Interviewer: An exposed tryptophan stands out on a strand of our target, the molybdenum cofactor biosynthesis protein MoaE from a Thermoplasmata archaeon. We start from a 63-residue minibinder.

Target: MSPVQALKELGAPGLGGIVLFVGRVRPDRTRLGRVRALTYESHRALALEEFRALEAEARERYEVGRIVIWHRIGTVPVAEPSVVIGAASAHRRAAFDATSMLIERLKSDVPLWKSERVRPGRPLRRRPSRGPARSAG

Starting binder: QTPREAFLKALKKLGLRPSYPPKQPAGVLKASEKVKPLSKARLEMKALKRKIAAAEDDDDDFF

Modelled complex:
Amino acid sequence: MSPVQALKELGAPGLGGIVLFVGRVRPDRTRLGRVRALTYESHRALALEEFRALEAEARERYEVGRIVIWHRIGTVPVAEPSVVIGAASAHRRAAFDATSMLIERLKSDVPLWKSERVRPGRPLRRRPSRGPARSAG
Amino acid sequence: QTPREAFLKALKKLGLRPSYPPKQPAGVLKASEKVKPLSKARLEMKALKRKIAAAEDDDDDFF
Repeated sequence: MSPVQALKELGAPGLGGIVLFVGRVRPDRTRLGRVRALTYESHRALALEEFRALEAEARERYEVGRIVIWHRIGTVPVAEPSVVIGAASAHRRAAFDATSMLIERLKSDVPLWKSERVRPGRPLRRRPSRGPARSAG
Repeated sequence: QTPREAFLKALKKLGLRPSYPPKQPAGVLKASEKVKPLSKARLEMKALKRKIAAAEDDDDDFF
């Protein structure tokens, strides 16, 4: 999966604005150590149906000519891209708005889930939620 | 119950199995790929994902 290839697929005459989002795996610290990779799982048909629905919605709401929604499944090492989302339009506002909408809706609607891999071995459970917000003082 | 356990349980109830990565370098889901619709299962899994995502308030740029 290549962000450069995604840019090539977004290019077309008349589409002067391109916005591309690349999400990369971060080496976060957890209770059991530092994240080395994330393992993504899904159901292929259900995820792809949601991708298509989101693309159709973005095209309905915004004047975009081309859209890319790519997400890896399997184990993705730290620093590697796990997701590429982008839109191309005649003018920049539509590309920004569509890309932003797709990012948020992919996180809320698409049945993808992840497990942290901290060291060689089994994936760890999701990190515990943080406590109540800290207050000054 | 972890988010992974919740998704796997829901898939099993729907008679579906998760898509595991192939033995090749990496599987990539692309919006351009066409699949046969699973409309009822889709809506149930979407609702489940929305519930789980709403409960995760420190999830950020990781998907």

How do they meet?

Designer: All structures and binding effects here are predictions, and no binder has been made or tested. The binder's first helix covers that tryptophan, Trp113. Its short strand pairs with the target's backbone at His71 and Ile73, its second helix faces acidic residues, and its tail reaches the target's Lys107. Each step changes the incumbent, the best binder so far.

Interviewer: What comes of the first step, Glu33Leu, Asp58Gln and Phe63Ile?

Designer: It scores below the starting design. Leu33 cannot keep glutamate's salt bridge to the target's Arg44, and Ile63 gives up the ring's contacts with target residues including Val83, Ile103 and Leu106. Gln58 gains a hydrogen bond to the target's Lys107, apparently too little to compensate.

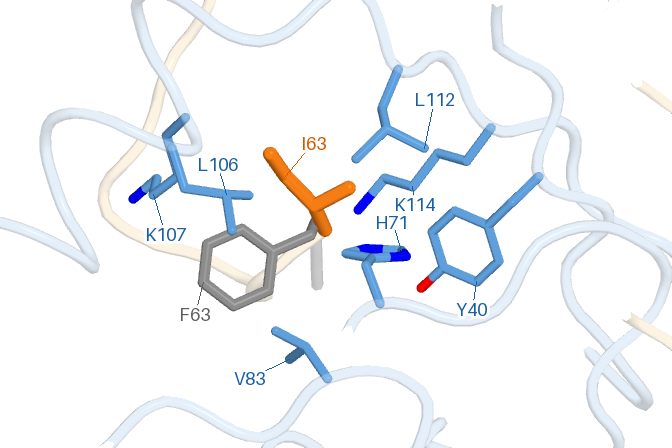
Phe63Ile near the target's Val83 and Leu106, with the old side chain gray, the new one orange and target residues blue. Each close-up shows one of several predicted models, with close polar atoms joined by dashes; the text goes by what most predictions agree on, which may be fewer bonds.

Interviewer: And Pro18Val in a loop, with Arg42Lys in the second helix?

Designer: Predicted affinity decreases sharply, and the binder has no reliable placement. Its Arg42 forms a salt bridge with the target's Glu50. Lysine keeps the charge but is shorter, while replacing proline may loosen the loop. Either could matter.

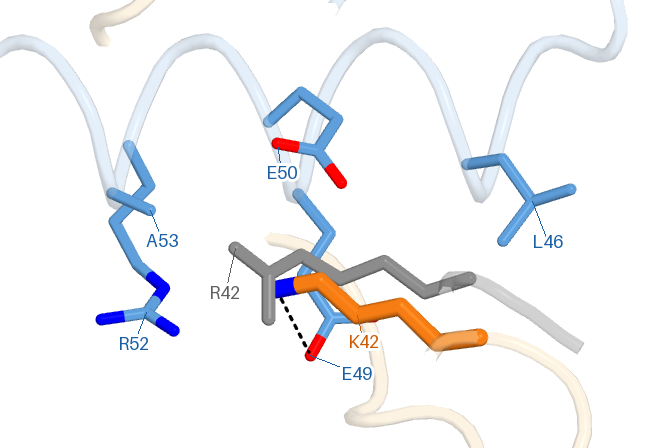
Arg42Lys with the target's Glu49 and Glu50.

Interviewer: What about Arg4Tyr, Glu56Gln and Asp59His?

Designer: Predicted binding is weaker. In the first helix, Tyr4 still touches the target's Glu41 and Trp113, but a neutral hydrogen bond replaces the salt bridge to Glu41, a plausible cost. In the tail, Gln56 reaches the target's Pro128 and His59 finds no lasting partner.

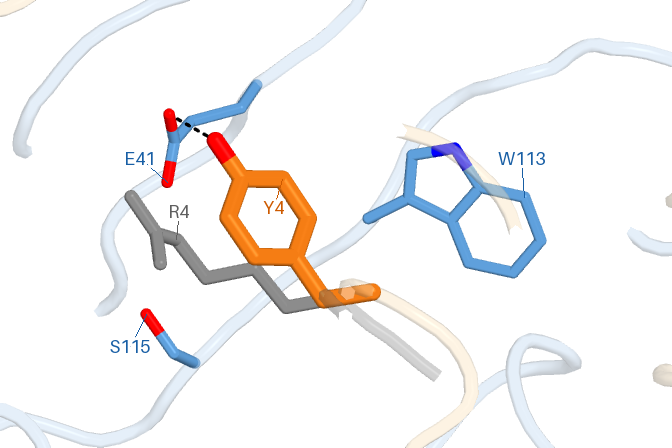
Arg4Tyr with the target's Glu41 and Trp113.

Interviewer: How do Thr2Trp, Leu11Tyr and Val28Thr fare?

Designer: They score far below the incumbent, leaving the complex uncertain. The binder's Leu11 fits against the target's His43 and Trp113, where tyrosine may be too bulky. But Val28, on the strand beside the target's Met1, also turns polar, and previously uninvolved position 2 gains a large ring.

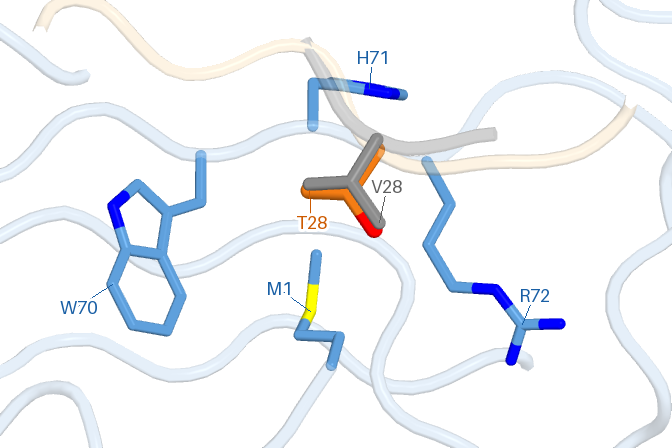
Val28Thr with the target's Met1 and Trp70.

Interviewer: Next, Leu38Gln and Lys49Leu?

Designer: There is a large decrease in predicted affinity, with no dependable arrangement to inspect. In the incumbent, loop residue Leu38 rests against the target's Leu46, and Lys49 in the second helix hydrogen bonds to the target's backbone at Val110 and Leu112. Glutamine is less hydrophobic, and a leucine side chain cannot donate those bonds.

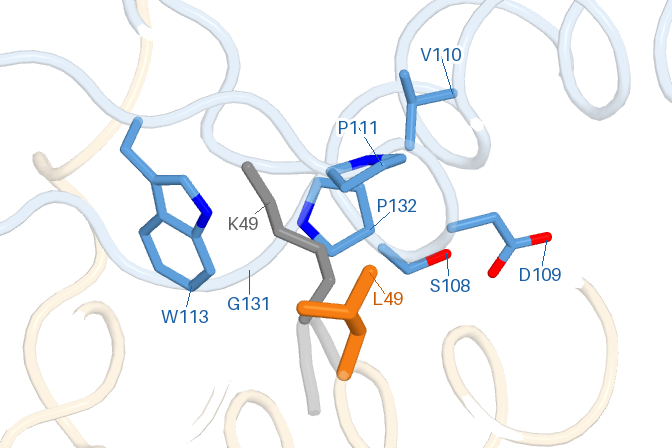
Lys49Leu with the target's Asp109, Val110 and Pro111.

Interviewer: Suppose we take Phe7Trp and Leu16Asn.

Designer: Predicted binding is much weaker, and the binder's position is unresolved. Its Phe7 lies against the target's Pro111 and Trp113, and its Leu16 against His43. A larger ring might crowd the first site, while asparagine offers less nonpolar surface to the second.

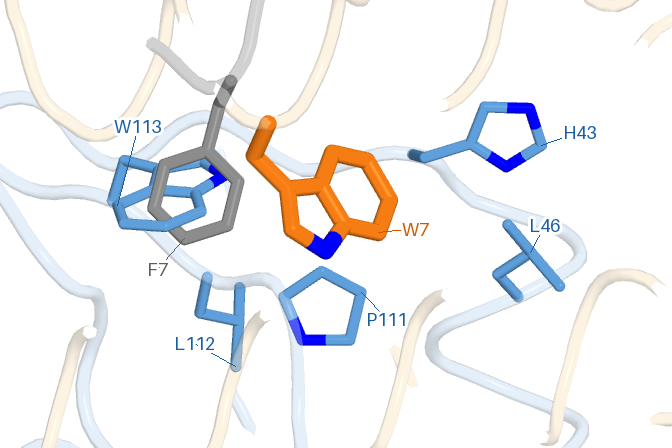
Phe7Trp with the target's Pro111 and Trp113.

Interviewer: Where do Val28Asn and Arg42Tyr land?

Designer: The pair scores well below the incumbent, without a credible binding geometry. Tyrosine removes the charge facing the target's Glu49 and Glu50, and asparagine suits a strand less well than valine. Since the earlier lysine kept its charge, charge alone may not be enough at binder position 42.

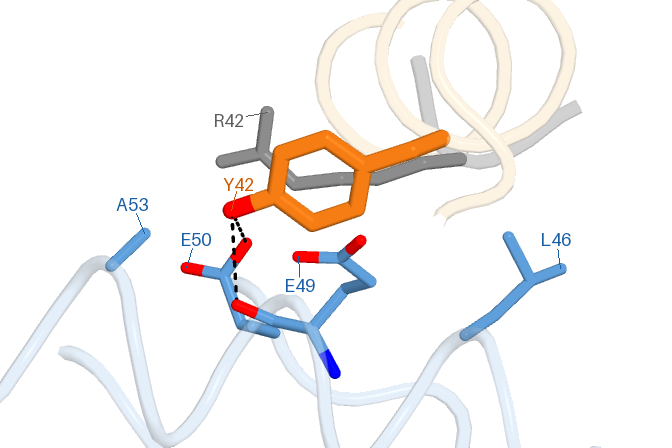
Arg42Tyr with the target's Glu49 and Glu50.

Interviewer: What follows from Ala26Gly and Lys30Gly, around the binder's strand?

Designer: Predicted affinity decreases. Lys30 lies along the target's Trp70, which glycine only grazes. The binder's neighboring Ala31 also loses its backbone hydrogen bond to the target's Ile69 and its contact with Phe51. Two flexible glycines probably fray the strand pairing.

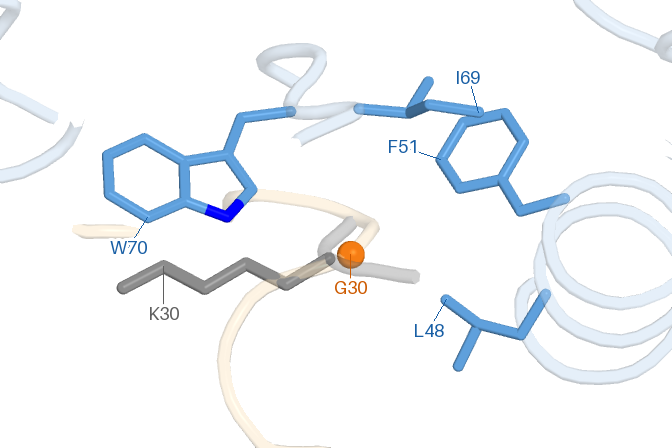
Lys30Gly with the target's Ile69 and Trp70.

Interviewer: And Ala31Asn, Glu33Val and Arg50Asp?

Designer: This variant scores below the incumbent. Asn31 adds hydrogen bonds to the target's Glu55 and nearby backbone, but two salt bridges disappear, from binder position 33 to the target's Arg44 and from position 50 to its Asp109. Those losses seem to outweigh the gain.

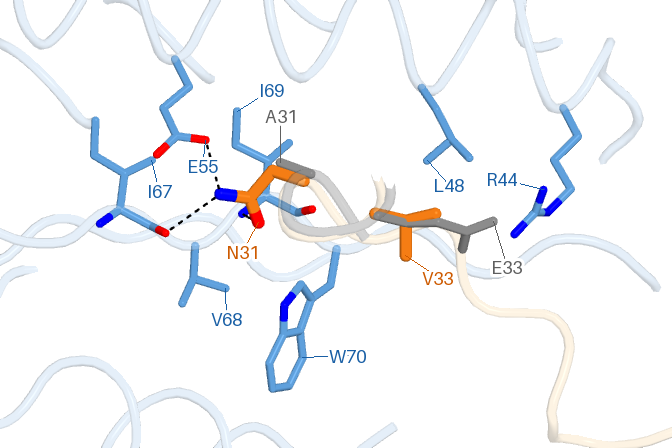
Ala31Asn and Glu33Val with the target's Arg44, Glu55 and Ile69.

Interviewer: What happens with Leu29His and Lys46Gln?

Designer: Predicted binding is far weaker. Leu29 anchors the binder's strand among the target's Arg44, Leu48, Phe51 and Ile73. The more polar histidine loses all of these, along with the backbone bond to His71, suggesting this pocket prefers a hydrophobe. Gln46 also forfeits a salt bridge to the target's Asp109.

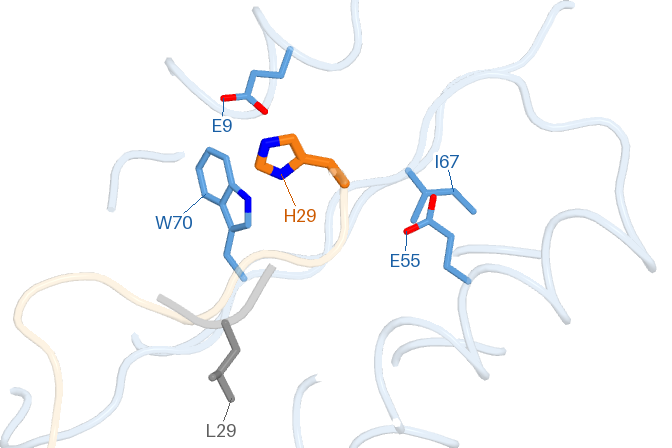
Leu29His with the target's Glu55, Ile67 and Trp70.

Interviewer: How about Phe7Met, Pro21Gly and Lys30Arg?

Designer: Predicted affinity increases, and this becomes the incumbent. Met7 keeps the target's Pro111 and Trp113, Arg30 keeps its Trp70, and Gly21 has no persistent contact. Flexible methionine may fit more snugly, and arginine can lie flat on an aromatic ring, but the contacts don't explain the gain.

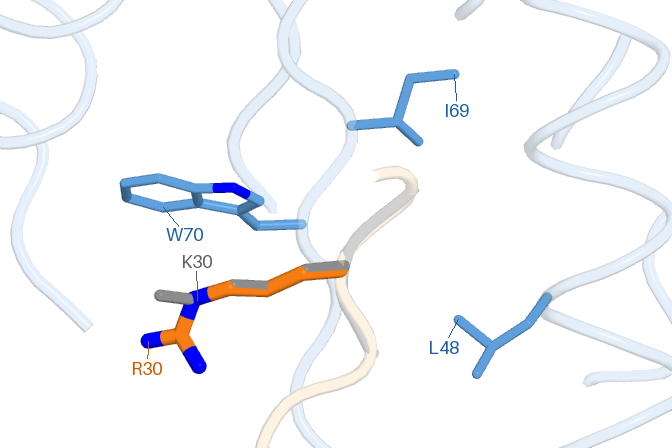
Lys30Arg with the target's Trp70 and Ile69.

Interviewer: From there, Tyr20Gly in a loop and Phe62Tyr in the tail?

Designer: Predicted binding is stronger, so both carry forward. Phe62 has no stable partner in the design being changed, whereas Tyr62 settles against the target's Gly23 through Arg26 and its Leu38. Gly20 surrenders tyrosine's contact with the target's Glu41 but may free the loop. Either change could contribute.

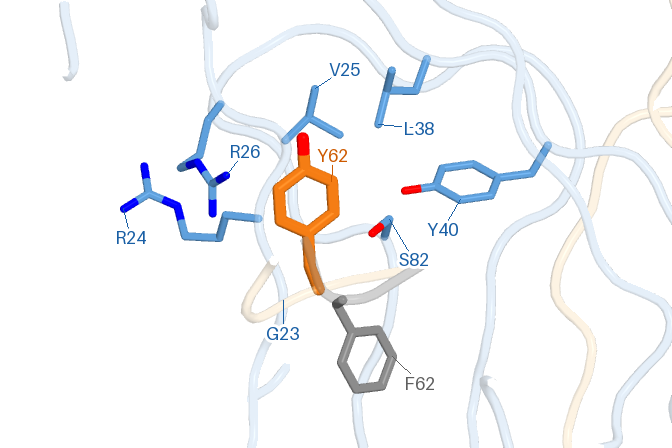
Phe62Tyr with the target's Arg24, Val25, Arg26 and Leu38.

Interviewer: What of Val28Ala with Tyr62Phe?

Designer: Together they score below the incumbent. Phe62 shifts to the target's Leu106 and Lys107, while Ala28 loses the target's Met1 and gains a backbone hydrogen bond to its Arg44. This fits a preference for tyrosine at 62, though the valine's loss could also account for it.

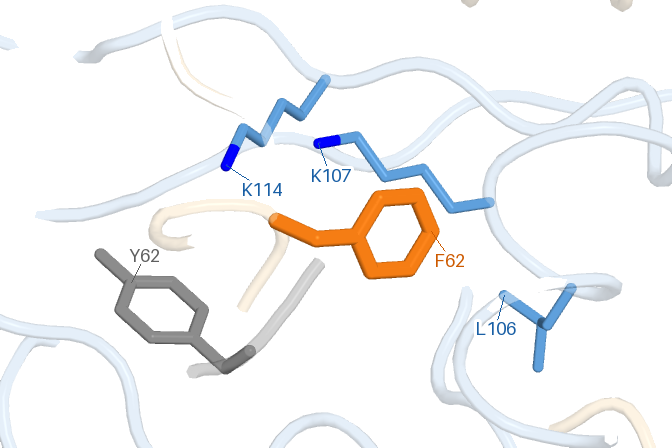
Tyr62Phe with the target's Leu106 and Lys107.

Interviewer: Now Leu16Gln and Ser19Asp, in the same loop?

Designer: Predicted affinity decreases steeply, and no placement is trustworthy. Leu16 normally covers the target's His43, while Ser19 hydrogen bonds to the target's backbone at Ser42 and Arg44. A polar residue at 16 and a charge so close to that backbone may unseat the loop.

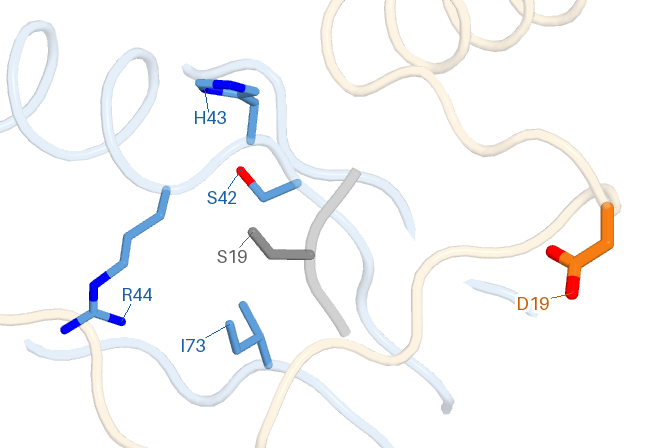
Ser19Asp with the target's Ser42, His43 and Arg44.

Interviewer: And Arg4Trp, Ala41Ile and Phe63Glu?

Designer: They score far below the incumbent. Trp4 keeps the target's Trp113 but loses the Glu41 salt bridge. Glu63 abandons the largely hydrophobic patch around the target's Val83, Ile85 and Leu106, a poor home for a charge, and touches only Phe21. Ile41's closer contact with the target's Leu46 apparently cannot offset this.

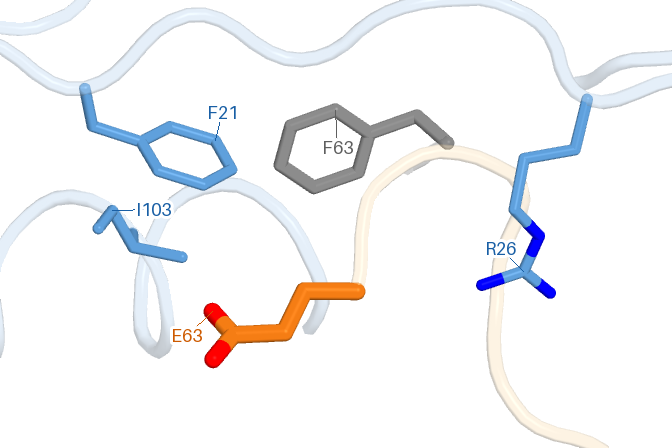
Phe63Glu with the target's Phe21, Arg26 and Ile103.

Interviewer: What do Met7Tyr and Arg50Asn do?

Designer: They make predicted binding much weaker. Asn50 loses the salt bridge to the target's Asp109. Tyr7 still meets the target's Pro111 and Trp113, but the binder's Met45 and Leu8 lose their respective contacts with them. Like tryptophan earlier, tyrosine may crowd this spot.

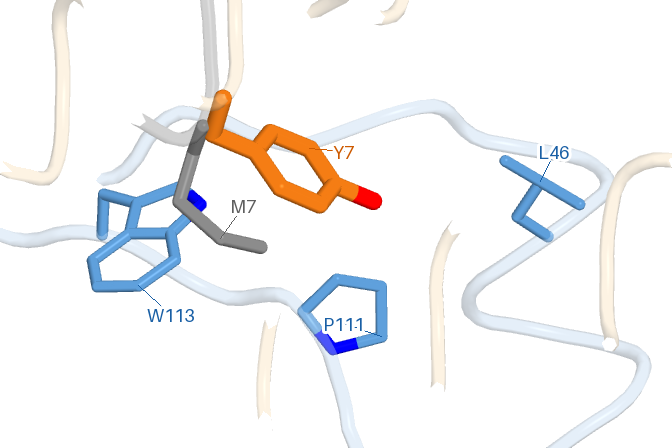
Met7Tyr with the target's Pro111 and Trp113.

Interviewer: Consider Leu11Met and Gly21Ser.

Designer: Predicted affinity decreases greatly, and the contacts don't show why. Met11 still touches the target's His43 and Trp113, and Ser21 skims its Glu41 as glycine does. Leucine's branched shape or glycine's backbone freedom might matter.

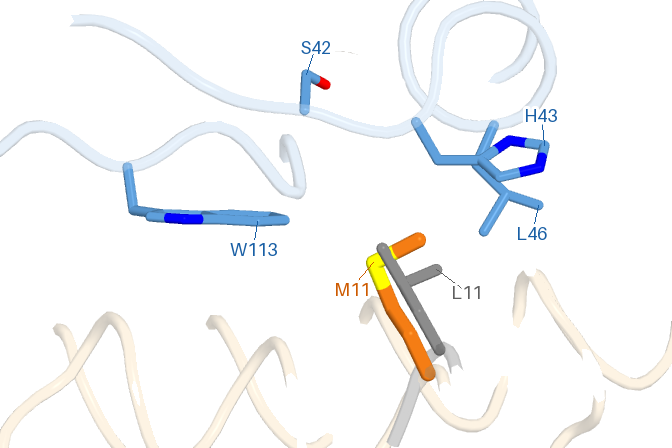
Leu11Met with the target's His43 and Trp113.

Interviewer: What about Ser19Ile and Pro22Ala?

Designer: This pair scores above the incumbent and replaces it. Ile19 gives up serine's hydrogen bond to the backbone of the target's Arg44, keeps the backbone pairing with Ser42, and nestles against Ser42, His43, Arg44 and Ile73. That added packing is a likely reason, although Ala22, with no regular contact, could help by reshaping the loop.

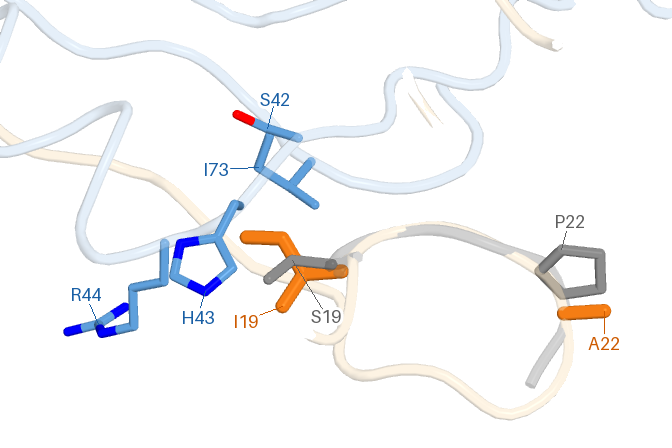
Ser19Ile and Pro22Ala with the target's Ser42, His43, Arg44 and Ile73.

Interviewer: Which design is best overall?

Designer: That one. It scores far above the start, has a confidently predicted interface, and carries Phe7Met, Ser19Ile, Tyr20Gly, Pro21Gly, Pro22Ala, Lys30Arg and Phe62Tyr.

Final binder: QTPREAMLKALKKLGLRPIGGAKQPAGVLRASEKVKPLSKARLEMKALKRKIAAAEDDDDDYF

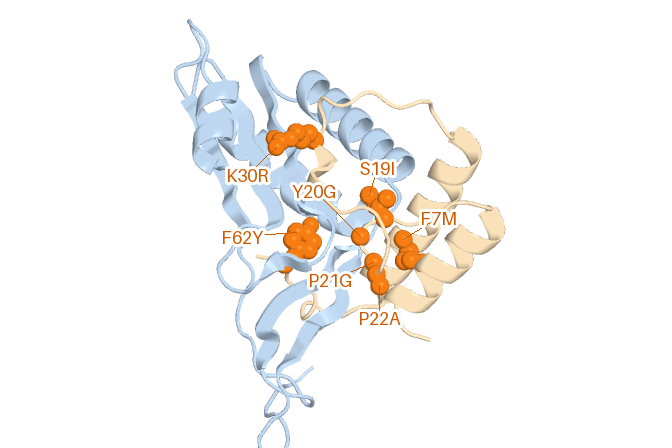
The final complex, with the target pale blue, the binder pale orange and side chains differing from the start as orange spheres.

Interviewer: So what does this target want from a binder?

Designer: Every step combines changes, so single positions remain inferences. The predictions favor moderately sized hydrophobic side chains: binder Met7 and Leu11 on the target's Trp113, Leu16 and Ile19 around its His43, and Leu29 by its Phe51 and Ile73. They favor a well-paired strand, with binder Val28 retained and Arg30 along the target's Trp70.

Around those, they favor complementary charges: binder Arg4 to the target's Glu41, Glu33 to Arg44, Arg42 to Glu50, and both Lys46 and Arg50 to Asp109, with binder Lys49 bonding to the target's backbone. The tail seems to prefer aromatic residues, though its placement varies between models. In the final design, its Tyr62 lies by the target's Tyr40 and Lys107, and its Phe63 by Phe21.

The predictions argue against larger rings at binder positions 7 and 11, polar replacements at 16, 28 and 29, glycine within the strand, and trading away those salt bridges.